A helical minibinder against cyanophycinase

The starting design was a 67-residue minibinder, modelled with its first two helices and the loop after them lying against cyanophycinase from Vagococcus carniphilus. All structures and outcomes described here were predicted by calculation, and none was measured in an assay.

Target sequence: MSIRYYFSWFDEGIPNNIATRLKKDVIEKKSLVLISGNPEEEVFESDLIVKKWFSEIGILFDEYHILNNKVTKKDMQNILTEASIIFLCGGYPKIQNEFLVENDLGNTIKSCNSIIIGASAGSMNMSFKWLSSKNTDQVVENTSVVKGIGLDDFYFCTKANQSITDKKLIDELNQNLHDTQTFIAIGESAIRIEDKEIGGYGEIYSLLNQNITKMSPSF

Starting binder sequence: MARGERSAAFKRLLRSELERFRERFGEAAYAELLRALWEEMQANEDGGIDEEEFRALMARQTAKQEQ

In silico complex, binder last:
């Protein structure tokens, strides 16, 4: 399994500490492949923002691709197999999930040697499972558990404006995902995984079986 | 990163200008604008776009819609 990065959302772009590690990780810069945050649009605003993030930190690629409803399954397969970085963009997590399933992209992404990165909705869909809930900032009437790609056996749960003392969120996670480790990331945060080694940036807590521990930062 | 493209102010300008264009000219024109923005970023040596380039693009796209 290749290197994986789970990002929250970065209002000012990729933080310097993360950028430094990412520059060290990226050996070949053949292509950046964006999995759209809203595949129903030909070009989605958040996809452009992610491309701009890489320009801002000085990582340039020979090719740039957006995978969305305008790209055939055959072309998606060819594009993904050549990717240096596969980036699951932020946007609409449920729509992106349906796109991933409909095109069977999860298996392809797992088999690639690319660095795999997700931000916001993209991080949710990289996870094993994620929670569609009002307490996780989803505009939904009912709580449900959604199956992600499962690049790792946890849920990366981002909360831009909440404290770890949010009992409604913790109770809901314990009720619906009690058997799944959840990393609760407060504010601008990231997790980097290489093999079995997990590194953290920002304020992150691990929740499993009602037990909460704070992750030590390593960036 | 000599380009100075990391300003929160420019990011806010970009979002507000895109939103204003969408409201004024509708979804089809907005889709064309985003496609043009992507192409401009692909053509630039640094893979991005600065404020001057963005404003020029917006002006060209606005003029196209007003024809």

From the binder's first helix, Arg6 and Phe10 rested against target Glu56 and Lys52, while Arg15 formed a salt bridge with target Glu45. The second helix gathered Leu34, Leu37 and Trp38 around target Leu48, with the tryptophan also reaching the target's Leu34, Lys51, Tyr64 and Ile66. In the following loop, binder Asp46 and Gly47 made backbone hydrogen bonds to target Ser55 and Lys51.

The first step changed binder Arg6 to Tyr and was disfavored by the calculation. Arginine had lain against target Glu56, whereas the variant could not be placed reliably. A flexible, positive side chain may suit this acidic neighbor better than a neutral ring. The starting design was kept.

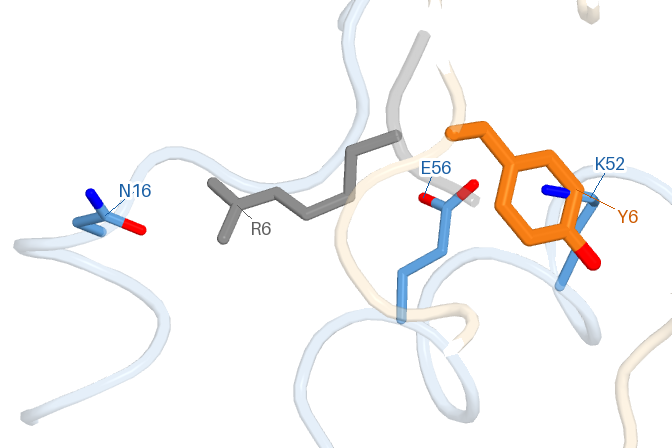
Arg6 to Tyr, overlaid on the earlier pose near target Asn16, Lys52 and Glu56, with the old side chain gray, the new one orange and target residues blue. Throughout, dashed lines are the polar contacts of just the one model drawn; the discussion ignores those that don't recur across predictions.

Changing binder Ala8 to Gln, Leu37 to Phe and Gly47 to Arg together lowered predicted affinity. Ala8 had grazed target Glu12, Leu37 had pressed against Leu48, and Gly47 had bonded through its backbone to Lys51. Each replacement added bulk, so crowding was plausible, but the variant's position was too uncertain to show it.

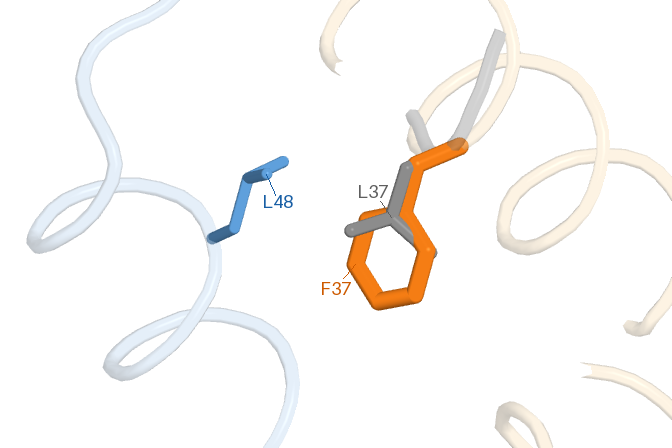
Leu37 to Phe beside target Leu48, overlaid on the earlier pose.

Binder Arg35 to Tyr, tested alone, was predicted to be damaging. The arginine had formed a salt bridge from the second helix to target Glu42. Tyrosine cannot supply that charge, which may explain the result, although no dependable model of the complex emerged.

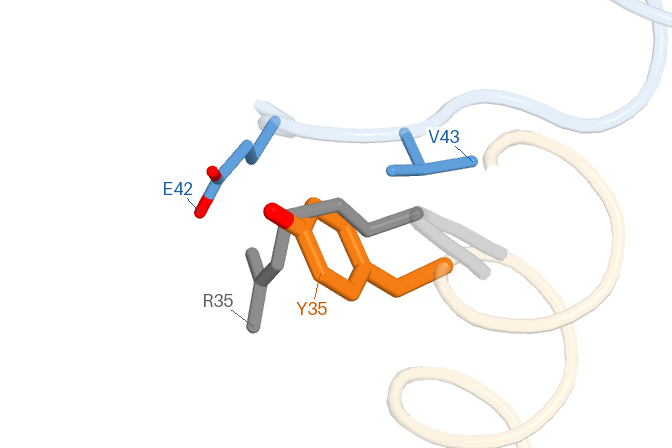
Arg35 to Tyr near target Glu42 and Val43.

With binder Phe10 to Lys, Leu18 to Ile and Leu34 to Glu, the modelled interface deteriorated. The original residues had contacted target Lys52, Glu45 and the Val43–Leu48 patch, respectively, and the variant found no clear placement. Lysine beside lysine and a carboxylate on a hydrophobic patch both seemed poor matches, but their effects could not be separated.

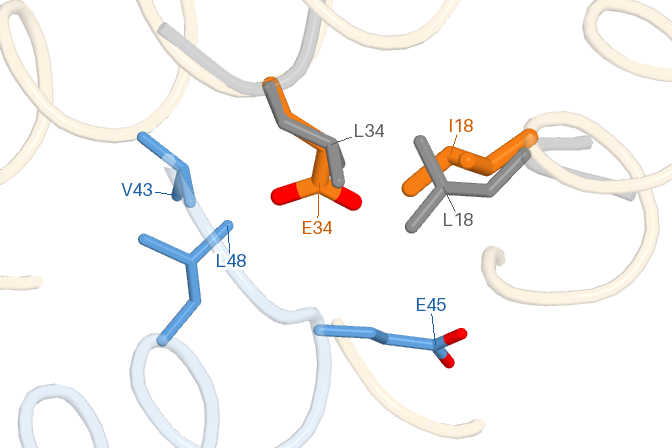
Leu34 to Glu and Leu18 to Ile, overlaid on the earlier pose by target Val43, Glu45 and Leu48.

The next step combined binder Phe10 to Asn, Trp38 to Val and Gly47 to Gln, and was predicted to destabilize the complex. How the variant sat was unresolved. Valine probably could not span the surface that Trp38 had covered between target Leu48 and Tyr64, though the changes facing Lys52 and Lys51 might also have contributed. The starting design remained the best so far.

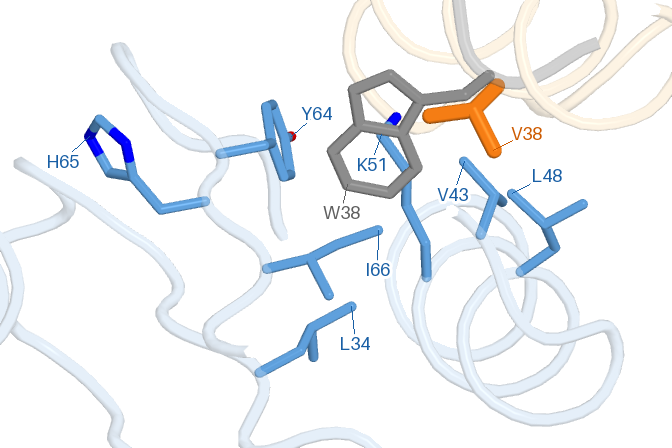
Trp38 to Val, overlaid on the earlier pose among target Leu34, Leu48, Lys51, Tyr64 and Ile66.

Binder Leu14 to Phe was strongly favored by the calculation. Leucine at this position in the first helix had made no lasting contact with the target, but phenylalanine reached Lys52. Lysine carries a long hydrocarbon stem beneath its charge, and the larger ring probably gained by covering it. This became the best design so far, and Phe14 was carried forward.

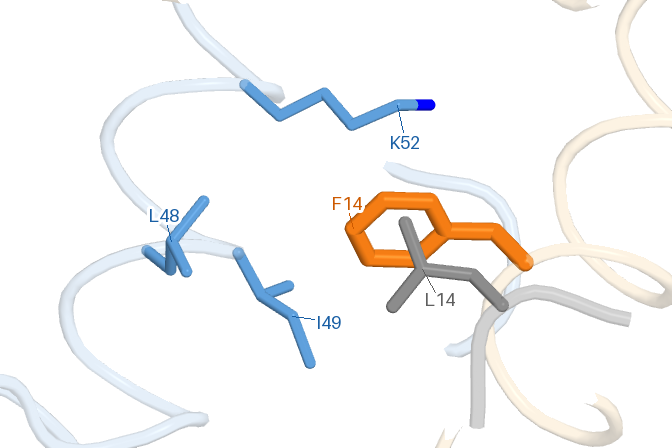
Leu14 to Phe near target Leu48, Ile49 and Lys52.

On that background, binder Leu34 to Met, Arg35 to His and Leu37 to Ile gave lower predicted affinity. Ile37 still met target Leu48, but Met34 lacked the leucine's contact with Phe44, and His35 gave up the Glu42 salt bridge and only brushed Val43. Hydrogen bonds from binder Tyr30 to target Glu45 and from binder Gln42 to target Lys51 also disappeared. New contacts elsewhere, including a salt bridge from binder Arg22 to target Glu41, apparently did not compensate.

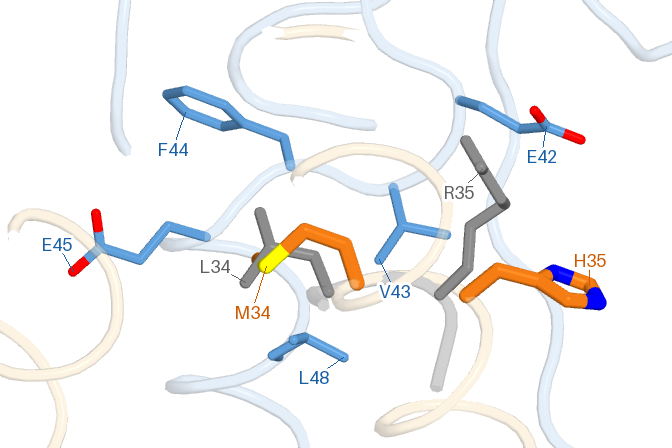
Leu34 to Met and Arg35 to His along target Glu42, Val43, Phe44, Glu45 and Leu48.

Binder Arg12 to His, Met41 to Tyr and Ile49 to Leu were together predicted to be severely damaging. Arg12 and Ile49 had only skimmed target Glu12 and Lys52, whereas Met41 had fitted against Lys51 and Lys52. A rigid ring might fit there less easily than methionine, but without a trustworthy model this remained conjecture.

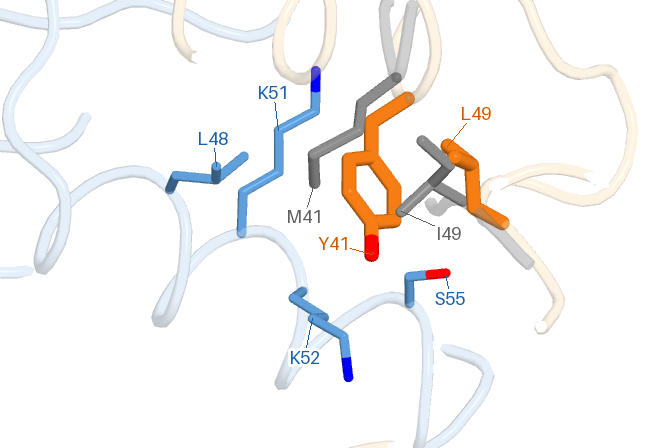
Met41 to Tyr and Ile49 to Leu near target Leu48, Lys51, Lys52 and Ser55.

Returning binder Phe14 to Leu while changing its Glu45 to Asp and Asp46 to Ala made predicted affinity much lower, and left the binding position undefined. The reversal removed the ring on target Lys52, a likely cost given the earlier single change. The loop residues had lightly touched target Leu60 and bonded through the backbone to Ser55, and their share of the loss was unknown.

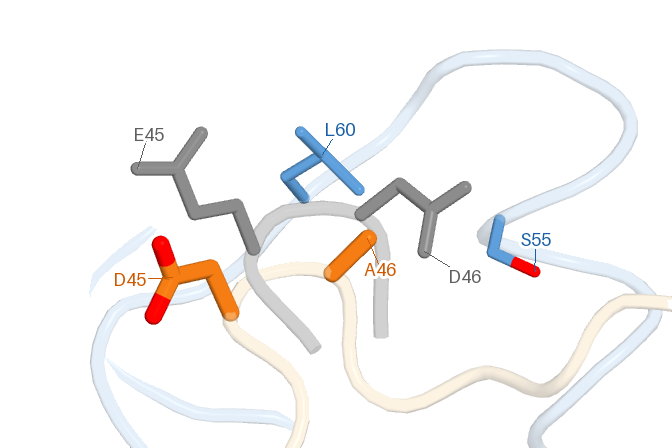
Asp46 to Ala and Glu45 to Asp in the binder, near target Ser55 and Leu60.

Binder Ala63 to Glu was predicted to be tolerated, with essentially no effect. Neither residue engaged the target from this position in the third helix, so the added charge presumably had little to act on. The change was not retained.

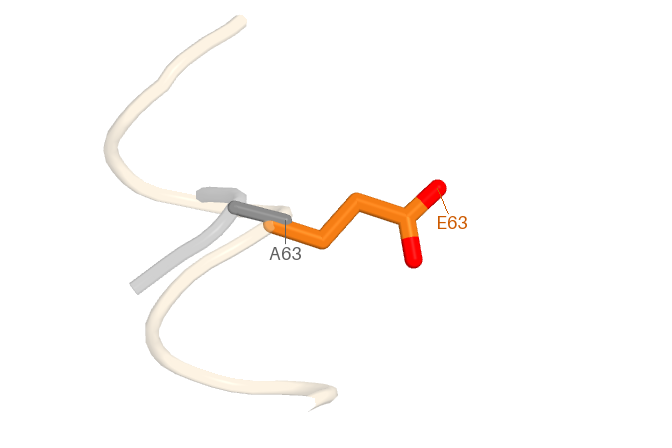
Ala63 to Glu, with no target residue close enough to be drawn.

The calculation disfavored binder Phe10 to Asp. Phenylalanine had leaned on target Lys52, and aspartate kept no stable contact despite its complementary charge. This suggested that the position needed nonpolar coverage of the lysine, consistent with the earlier combinations containing Lys10 or Asn10.

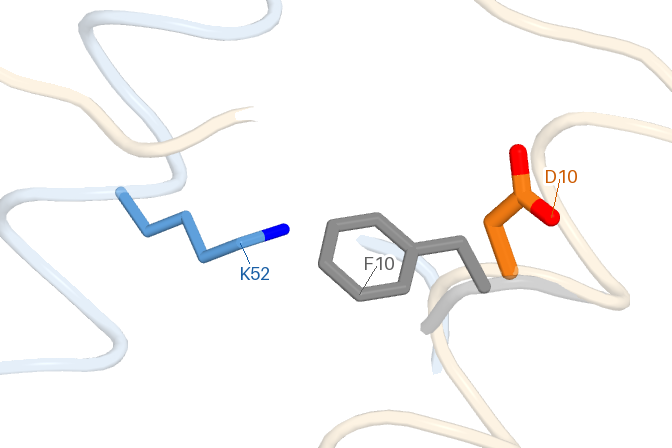
Phe10 to Asp beside target Lys52.

A step comprising binder Ala8 to Met, Arg12 to Phe and Leu34 to Tyr was predicted to destabilize the complex greatly. The first two positions had been in marginal contact with target Glu12, while Leu34 had nestled against Val43, Phe44, Glu45 and Leu48. Tyrosine may have been too large there, but no credible arrangement was obtained to check this.

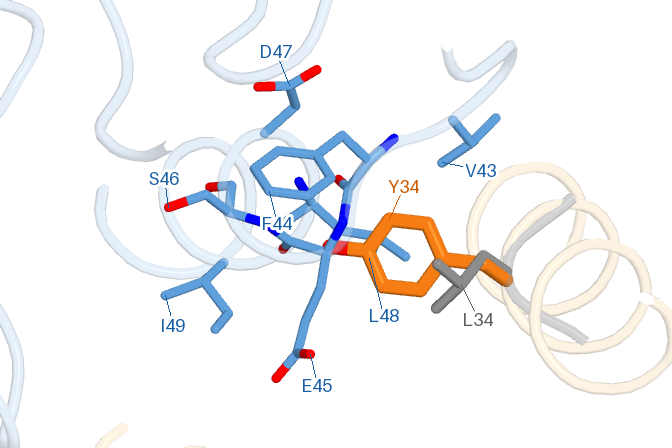
Leu34 to Tyr, overlaid on the earlier pose beside the target stretch from Val43 to Ile49.

The modelled interface deteriorated sharply with binder Phe10 to His, Gln42 to Val and Ile49 to Phe. Phe49 made fuller contact with target Lys52, but the smaller, more polar His10 lost hold of it. Val42 could not hydrogen-bond to target Lys51 and scarcely reached it or Tyr64. No single change could be blamed, and the design carrying only Phe14 remained the best so far.

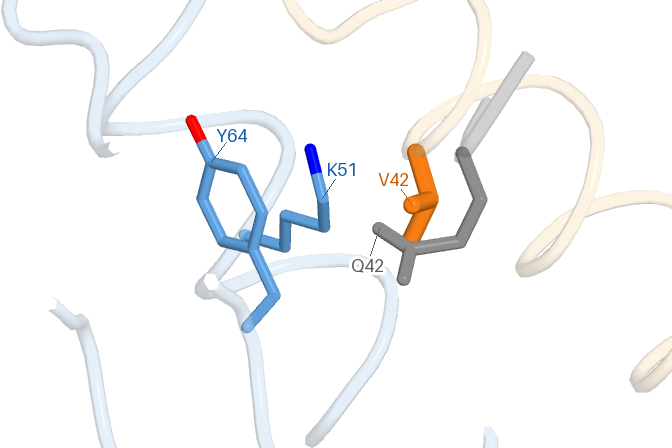
Gln42 to Val near target Lys51 and Tyr64.

Binder Gly4 to Ser, Lys11 to Trp and Arg60 to Glu were together predicted to be highly advantageous. Lys11 had formed a salt bridge with target Glu56 and a hydrogen bond to the Glu12 backbone. Trp11 gave these up but hydrogen-bonded to Glu56 and spread across Glu12, Gly13, Ile49, Lys52 and Trp53. Binder Arg3 also gained contacts with target Gly13 and Pro15. Positions 4 and 60 had no persistent target contact before or after, so the broad indole ring was the likeliest cause, though it was not tested alone. All three changes were carried forward.

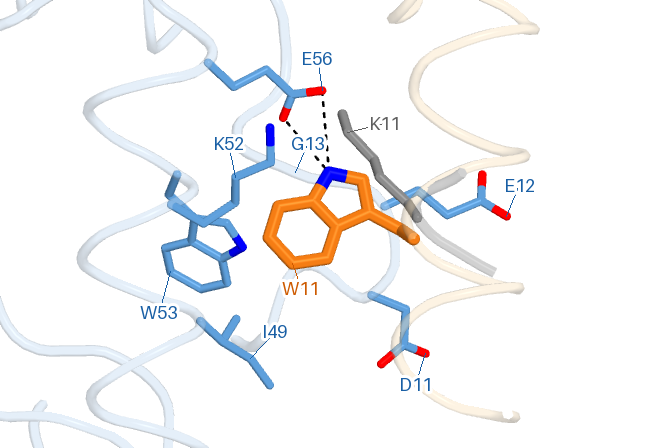
Lys11 to Trp among target Glu12, Gly13, Ile49, Lys52, Trp53 and Glu56.

Changing binder Gln42 to Thr left predicted affinity about the same. The shorter side chain lost the hydrogen bond to target Lys51 and only just reached that residue, while binder Arg3 lost its packing against target Gly13. The hydrogen bond therefore seemed dispensable in this background, although Gln42 was kept.

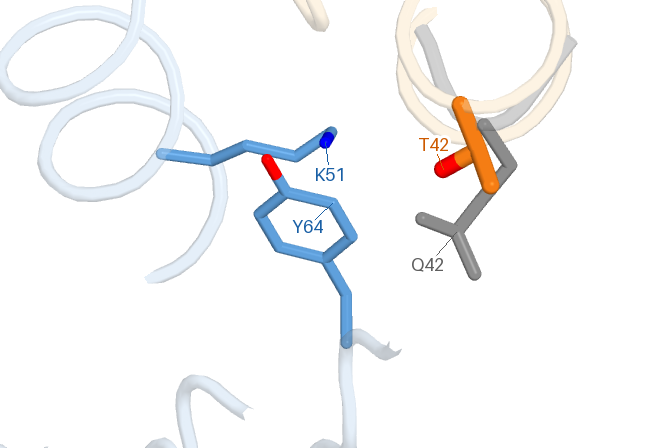
Gln42 to Thr near target Lys51 and Tyr64.

The best design overall carried Ser4, Trp11, Phe14 and Glu60. It was strongly favored over the starting design, and its interface was predicted with confidence.

Final binder sequence: MARSERSAAFWRLFRSELERFRERFGEAAYAELLRALWEEMQANEDGGIDEEEFRALMAEQTAKQEQ

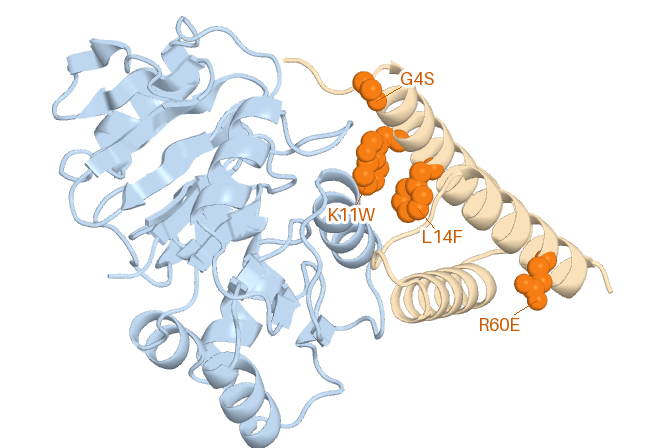
The final complex, with the target pale blue, the binder pale orange and side chains that differ from the start as orange spheres.

For this target, the predictions favored large, mostly nonpolar rings on the binder's first helix: phenylalanine at positions 10 and 14 toward target Lys52, and probably tryptophan at 11 toward Ile49, Trp53 and Glu56. They also supported keeping binder Leu34, Leu37, Trp38 and Met41 around target Leu48 and Lys51, along with the loop that bonded to Lys51 and Ser55, although these were changed only in combinations. Arginine was preferred to tyrosine at binder positions 6 and 35, near acidic target residues, while positions 42 and 63 each tolerated a polar replacement. The changes to avoid, by these predictions, were polar residues at binder position 10 and, less certainly, a smaller residue at 38 or added bulk or charge in the hydrophobic face of the second helix.